Designing a minibinder for a nuclear transport factor 2 family protein

How can a helical binder grip a surface made largely of loops, small polar side chains and exposed backbone, all comfortable in water? That is the problem at this site on a nuclear transport factor 2 family protein from Alphaproteobacteria. All structures and binding effects here are computed, not measured.

Target sequence: MLHRREIAMGLLLGVPLAMTNLPSALAAGVEASEAEALAALDPWADALFNGDPEKITSVLADEYQIVRSDGSGFNKTEYMSNLPKQKARVQFSKVVATRQDTLMVIRYMAETDQTISGKLVKGVSPRLSGCRKEGERWLMALHASFAPLG

Starting binder: SEEELAEEIDIILDHVTYNMELFSRKSERGRELVGQMREILEASAKKPTLEGILRYRSLVEQVPKVSDPRFAELARESQLKLVDEAYGLVAAR

Folding the sequences together gives this model.
Amino acid sequence: MLHRREIAMGLLLGVPLAMTNLPSALAAGVEASEAEALAALDPWADALFNGDPEKITSVLADEYQIVRSDGSGFNKTEYMSNLPKQKARVQFSKVVATRQDTLMVIRYMAETDQTISGKLVKGVSPRLSGCRKEGERWLMALHASFAPLG
Amino acid sequence: SEEELAEEIDIILDHVTYNMELFSRKSERGRELVGQMREILEASAKKPTLEGILRYRSLVEQVPKVSDPRFAELARESQLKLVDEAYGLVAAR
Repeated sequence: MLHRREIAMGLLLGVPLAMTNLPSALAAGVEASEAEALAALDPWADALFNGDPEKITSVLADEYQIVRSDGSGFNKTEYMSNLPKQKARVQFSKVVATRQDTLMVIRYMAETDQTISGKLVKGVSPRLSGCRKEGERWLMALHASFAPLG
Repeated sequence: SEEELAEEIDIILDHVTYNMELFSRKSERGRELVGQMREILEASAKKPTLEGILRYRSLVEQVPKVSDPRFAELARESQLKLVDEAYGLVAAR
């Protein structure tokens, strides 16, 4: 990405290059604790189990995208228009996360018992989520589920 | 088997009932229509019929869109497609 050189015309005329004062850029993509990852995942799991569309829409980012293991995918409007019915709250395991500033990327296993488009979906499968922090709360911006390797 | 078909229809119609309820629960008419959908769901769990599914479909079409209109119209369309799948399963019997 081209950065910092395009902004001020005065910078071309003599501003020294100061490279030693960018510690946050050098620390990008650090491990996040399981507790921090669950702080993002739990509100999403609670909203889905509650089932209230207002609560669900409040934990999803406006740019939300989901891809399911059969290759189908939906934006927020499409997802909200055919909500899965959760028979049990999703349980998380093997949670591993990395975070940079307000973006956290989380891989995990999810144990689900639900109905999706009139079909029972029950079991444990790998997931990838991206969450962004907006104020004091996390919004899920992406969610992907995968078939377990055979 | 006829028992497996009834179970499959039950799962589909329960899903549709759930979604229609989510977007209509603030309406007395919506709650009444969803209640009628549940009665057909329960009858279909014993023996699904084409006539029962068509009556169910007509109820889905009547459920008012009183929740978030951004989702409710597409939700009805999505659920009607699932009801048509259930109809097809019974018709293929």

Each variant is compared with the parent sequence, the best design so far, from which it is made. Residues belong to the binder unless marked as the target's.

What does A75Y do to an alanine in helix 4 that rests against target S81? The variant ranks worse. Tyrosine touches the same serine and finds no new partner, so its extra bulk apparently earns nothing.

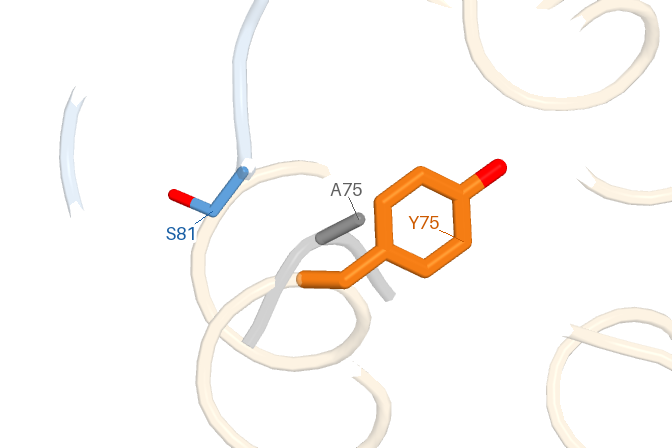
A75Y beside target S81, with the old side chain gray, the new one orange and target residues blue. These views use one predicted model apiece and draw its polar contacts as dashes; a bond that most other predictions lack is treated as absent in the text.

What about L22P and L74P, at leucines that contact target G51, P53 and L83, and target T77 and S81, respectively? The calculation strongly disfavors the pair and yields no reliable binding geometry. Proline lacks the backbone hydrogen that a helix uses for bonding, so it may distort helices 1 and 4.

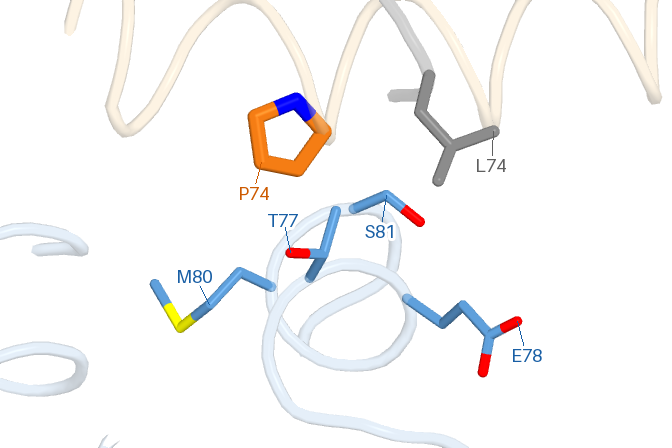
L74P near target T77, M80 and S81.

How do I12N, H15S and Y18D fare in helix 1? I12 touches target G118, H15 hydrogen-bonds to target N82 and lies along target T115 to G118, and Y18 leans on target K85. This variant ranks far worse and cannot be placed with confidence. The smaller polar side chains probably give up too much packing surface.

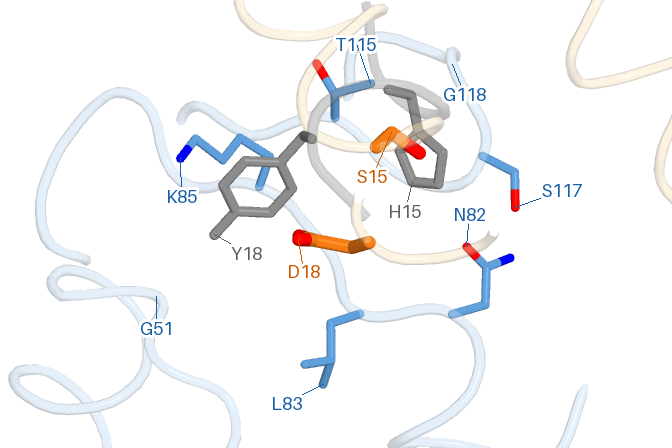
H15S and Y18D near target N82, K85 and S117.

What follows from H15Y, F71Y and S78N? H15 sits between target N82 and the target's T115 to G118 stretch, loop residue F71 touches target M80, and S78 grazes target S81 and N82. The modelled interaction gets stronger, and this becomes the parent sequence. Y15 keeps the histidine's contacts and adds hydrogen bonds to the backbone of target N82, L83 and S117. Y71 reaches target T77 and bonds through its own backbone to target S81, whose backbone in turn bonds to N78. Longer polar side chains seem to satisfy exposed backbone groups, though no edit can be credited alone.

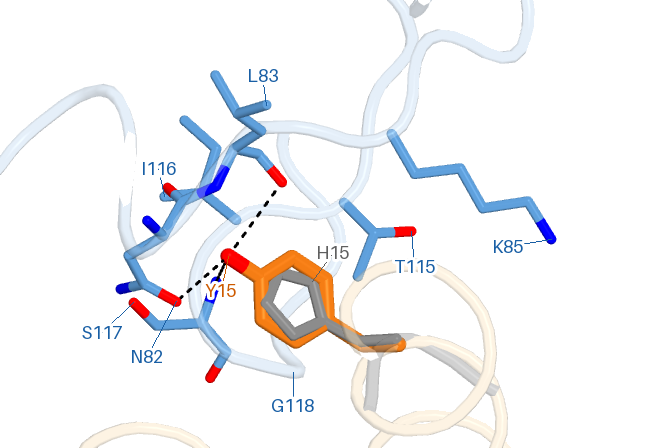
H15Y among target N82, L83 and T115 to G118.

What happens when Y18V replaces the ring lying against target K85? The edit is predicted to destabilize the complex greatly. Valine still touches that lysine, but L22 loses target L83. A short, branched side chain probably covers less of the lysine's hydrocarbon stem and suits the helix less well.

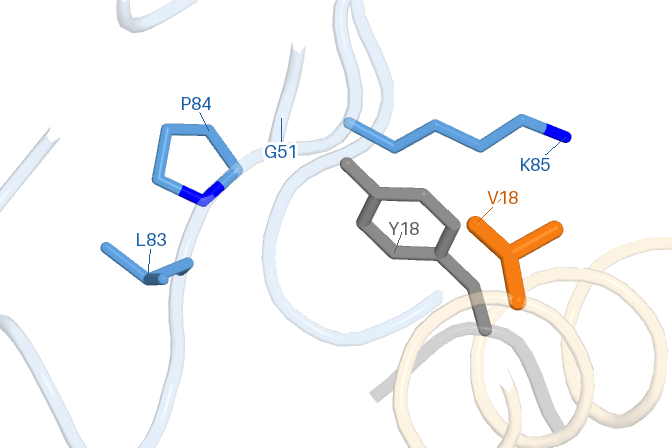
Y18V near target L83, P84 and K85.

And Y15Q with K46E? Y15 bridges the target loops around N82 and S117, while K46, in helix 2, has no lasting target contact. The pair underperforms in silico. Q15 bonds to the backbone of target L83, S117 and G118 but loses target N82, I12 gains contact with target G118, and E46 stays unengaged. Losing the ring's packing is the likelier cause, although the charge reversal is not tested separately.

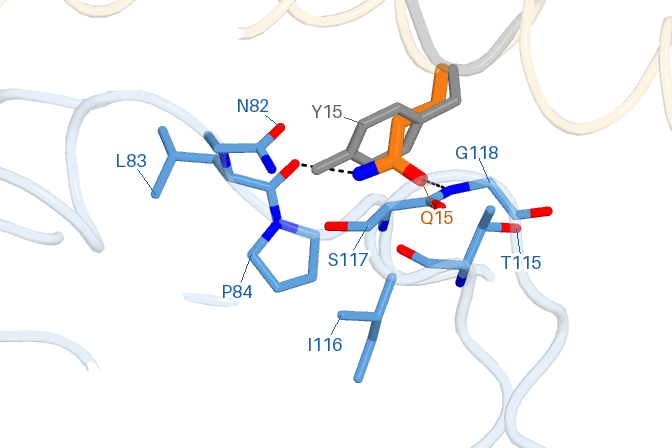
Y15Q with target N82, L83, S117 and G118.

Where does Y15Q rank alongside Y18F and Q79N? Besides the bridging Y15, these alter Y18 on target K85 and Q79, which hydrogen-bonds to target N82. It ranks far worse, with no dependable pose. Since Y15Q costs less in the preceding variant, the removed Y18 hydroxyl or the shortened amide at 79 may add to the damage.

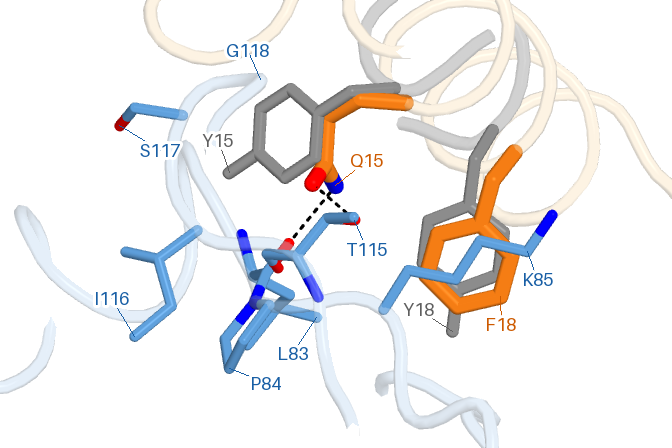
Y15Q and Y18F near target L83, K85 and S117.

How does the calculation treat Y15W with Y18D, at the tyrosines that bond to target backbone and cover target K85? It strongly disfavors them, leaving the binder's placement uncertain. Aspartate could in principle pair with lysine, but charge seems a poor substitute for a ring, and the larger tryptophan may contribute too.

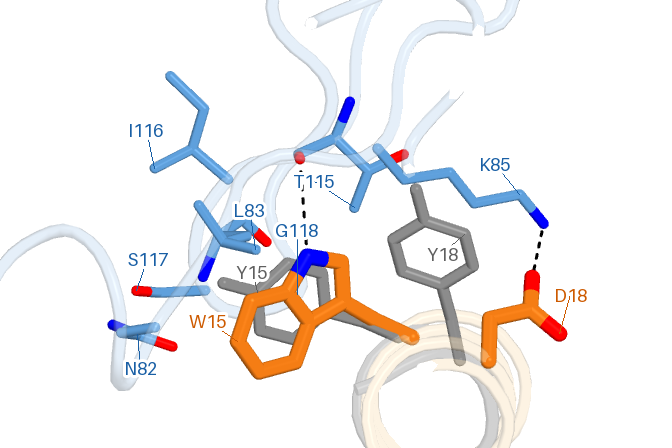
Y15W and Y18D near target N82, K85 and S117.

What is the effect of L74V, at a leucine resting on target S81? The modelled interaction gets weaker. Valine keeps that contact, yet Y15 loses its packing and backbone bond with target N82, and I11 loses target G118. A shorter side chain on helix 4 may shift how helix 1 sits.

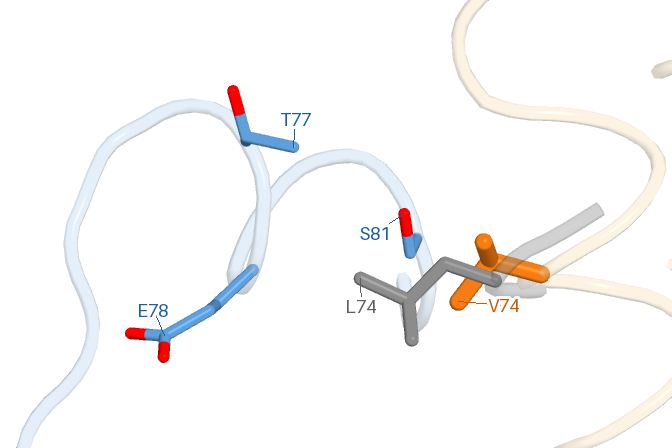
L74V beside target T77, E78 and S81.

What comes of Y18E and N19L, where Y18 meets target K85 and N19 hydrogen-bonds to the backbone of target L83? The variant underperforms badly in silico, and no trustworthy pose emerges. Glutamate offers no flat packing face and leucine's side chain cannot hydrogen-bond, so either could be responsible.

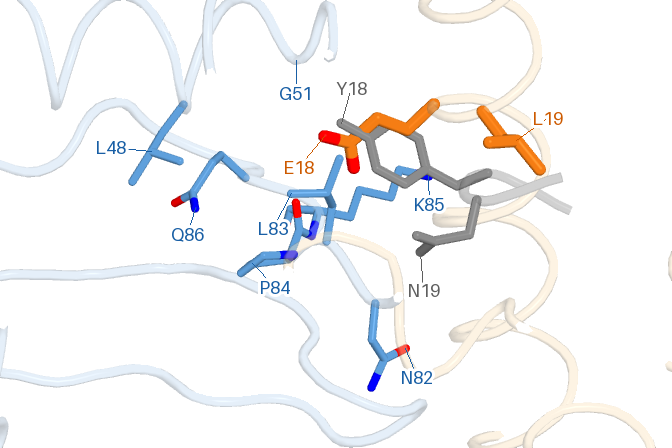
Y18E and N19L overlaid on the parent's pose, near target L83 and K85.

How does A75N compare with the alanine touching target S81? It is predicted to stabilize the complex and joins the parent sequence. Asparagine keeps the contact and adds a hydrogen bond to that serine's backbone. Unlike the tyrosine tried here, a compact amide appears to have a suitable reach.

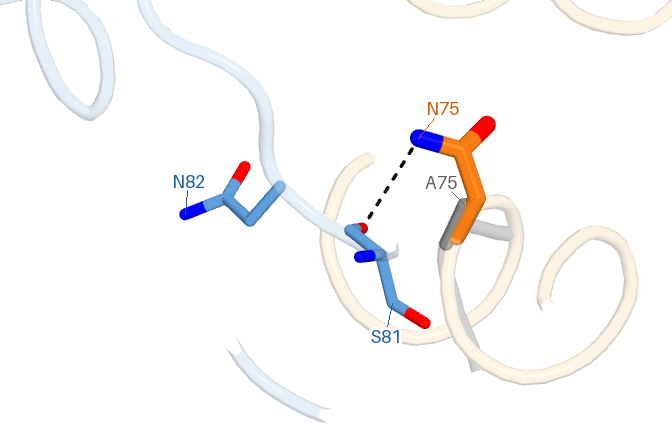
A75N beside target S81 and N82.

What if Y15H and N75A restore starting residues while N19Q lengthens an amide? All three outgoing side chains bond to target backbone: Y15 at N82, L83 and S117, N75 at S81, and N19 at L83. The result ranks far worse. Q19 keeps its bond, but H15 and A75 make none to backbone, and F23 loses target P53. Those missing bonds plausibly explain much of the drop.

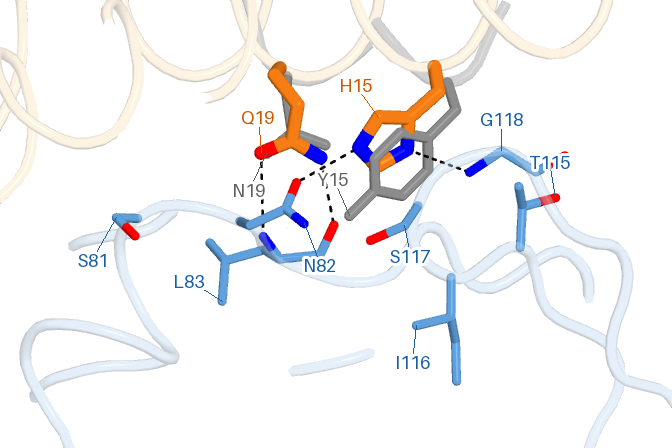
Y15H and N19Q near target N82, L83 and S117.

What do I11N, N19L and Y71K do together? I11 touches target G118 and L120, N19 bonds to target L83, and Y71 lies on target T77 and M80 while bonding to target T57 and S81. The set is heavily disfavored by the calculation, which finds no convincing placement. Lost nonpolar packing and lost hydrogen bonds may both matter.

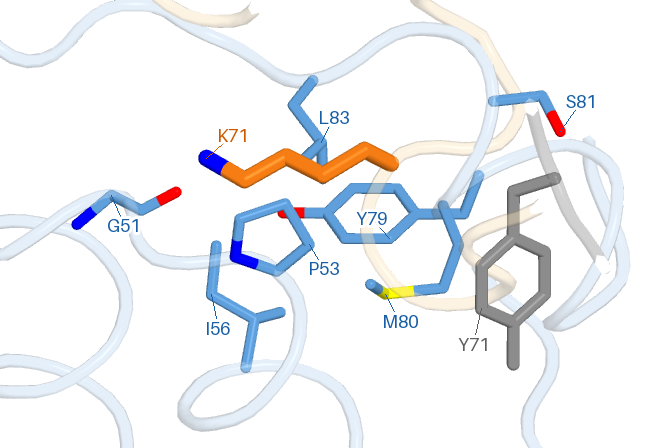
Y71K overlaid on the parent's pose, near target P53, M80 and S81.

How do Y15M and Y18L perform in place of the rings spanning the target loops and covering target K85? They rank far worse, without a reliable pose. Hydrophobicity alone seems insufficient for this pair of positions, as both flat rings and both hydroxyls are gone.

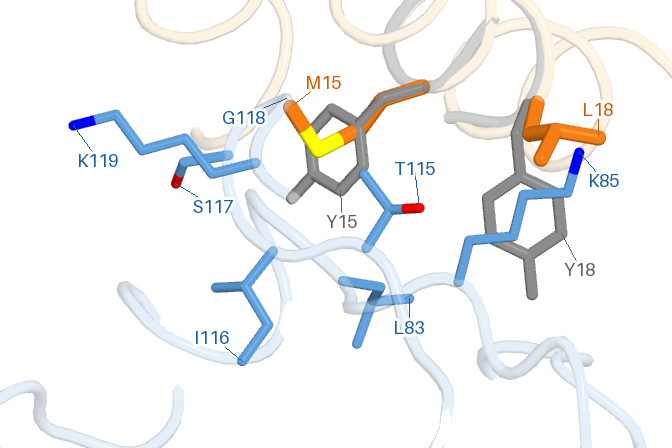
Y15M and Y18L overlaid on the parent's pose, near target L83, K85 and S117.

What about Y18F, F23D and L82R? Y18 contacts target K85, F23 target P53 and L83, and L82 target S117. The modelled interaction gets much weaker. F18 spreads over target L83 to K85 and R82 bonds to target S117, but D23 disengages, and the bonds from Y71 to target T57 and from N75 to target S81 disappear. A carboxylate probably suits the nonpolar patch poorly, though its effect is not isolated.

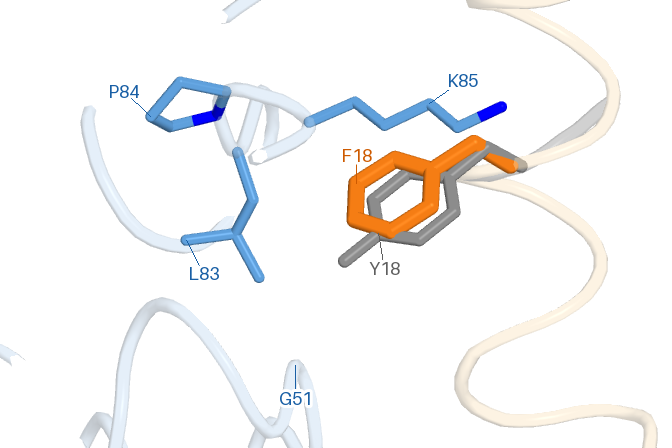
Y18F beside target L83, P84 and K85.

What happens with the aromatic exchanges Y15W, Y18F and F23Y, at residues touching the target's N82 and S117 loops, its K85, and its P53 and L83, respectively? They are predicted to destabilize the complex markedly. W15 bonds to the backbone of target L83 and T115, F18 covers target L83 to K85, and Y23 bonds to the backbone of target S81. Despite some new contacts elsewhere, position 15 loses its bonds to target N82 and S117, I11 leaves target L120, and Y71 leaves target T57 and T77. The new rings may seat the binder differently.

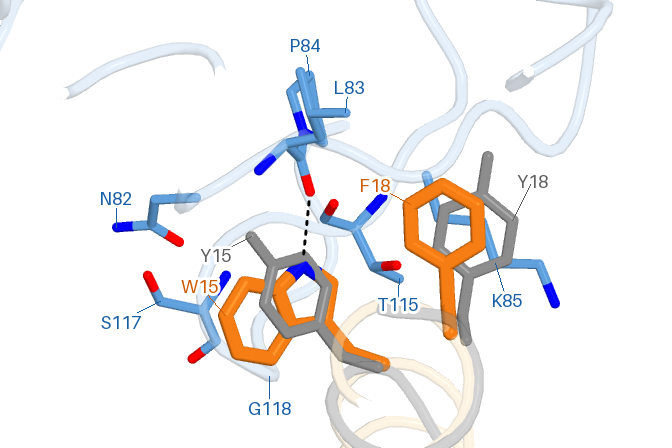
Y15W and Y18F among target N82, L83, K85 and T115.

How do I12W and L22F fare, given that I12 only brushes target G118 and L22 rests on target P53 and L83? They underperform severely in silico, and the binding geometry is unresolved. Crowding is possible, but there are no dependable contacts to confirm it.

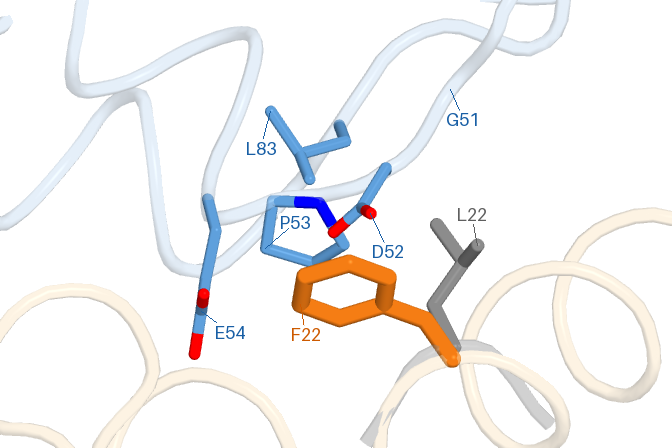
L22F overlaid on the parent's pose, near target P53 and L83.

What results from I11V and F23Y, where I11 touches target G118 and L120, and F23 target P53 and L83? The calculation favors the pair, and both edits are kept. V11 lies against target K119 and L120, while Y23 stays on target P53 and bonds to the backbone of target M80. That bond may help, but neither edit is tested alone, and F23Y also appears in a much poorer combination.

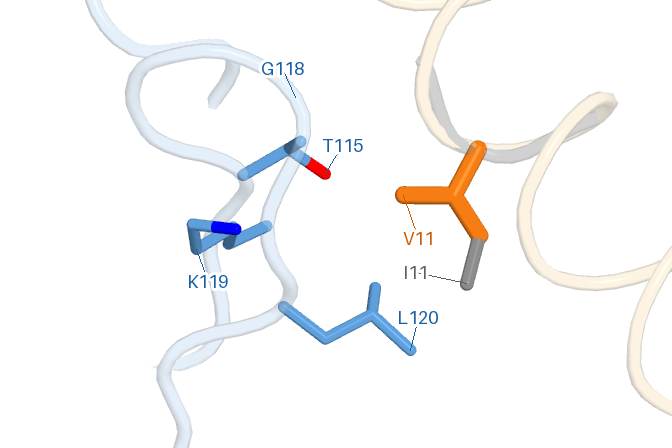
I11V near target G118, K119 and L120.

This variant is the best overall, ranking far better than the start with a confidently predicted interface. It carries I11V, H15Y, F23Y, F71Y, A75N and S78N.

Final binder: SEEELAEEIDVILDYVTYNMELYSRKSERGRELVGQMREILEASAKKPTLEGILRYRSLVEQVPKVSDPRYAELNRENQLKLVDEAYGLVAAR

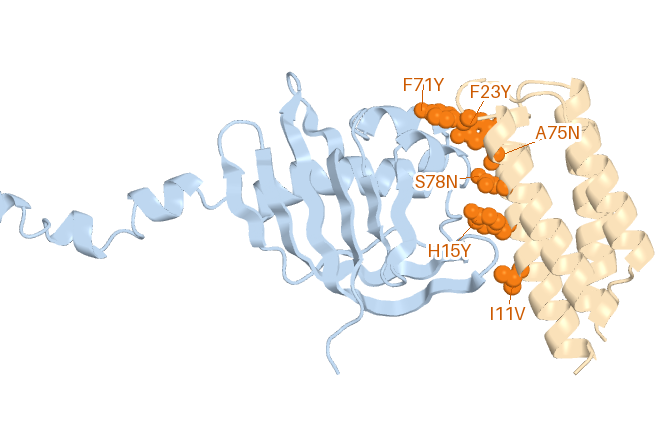
The final complex, with the target pale blue, the binder pale orange and side chains that differ from the start as orange spheres.

What, then, does this target want? The predictions favor side chains that pack while hydrogen-bonding to its exposed backbone: Y15 between the loops, Y23 at target M80, N19 at target L83, and N75 and N78 at target S81. They also favor Y18 against target K85, Y71 on target T77 and M80, leucines at 22 and 74, and an aliphatic residue at 11. Salt bridges from D14, R25 and K26 to target K85, D52 and E54, respectively, appear in the model but go untested.

The predictions argue against valine at 18 or 74 and tyrosine at 75. Less directly, combined edits argue against replacing Y15, putting prolines in the helices, placing leucine at 19, adding acids at 18 or 23, and enlarging 12 and 22 together.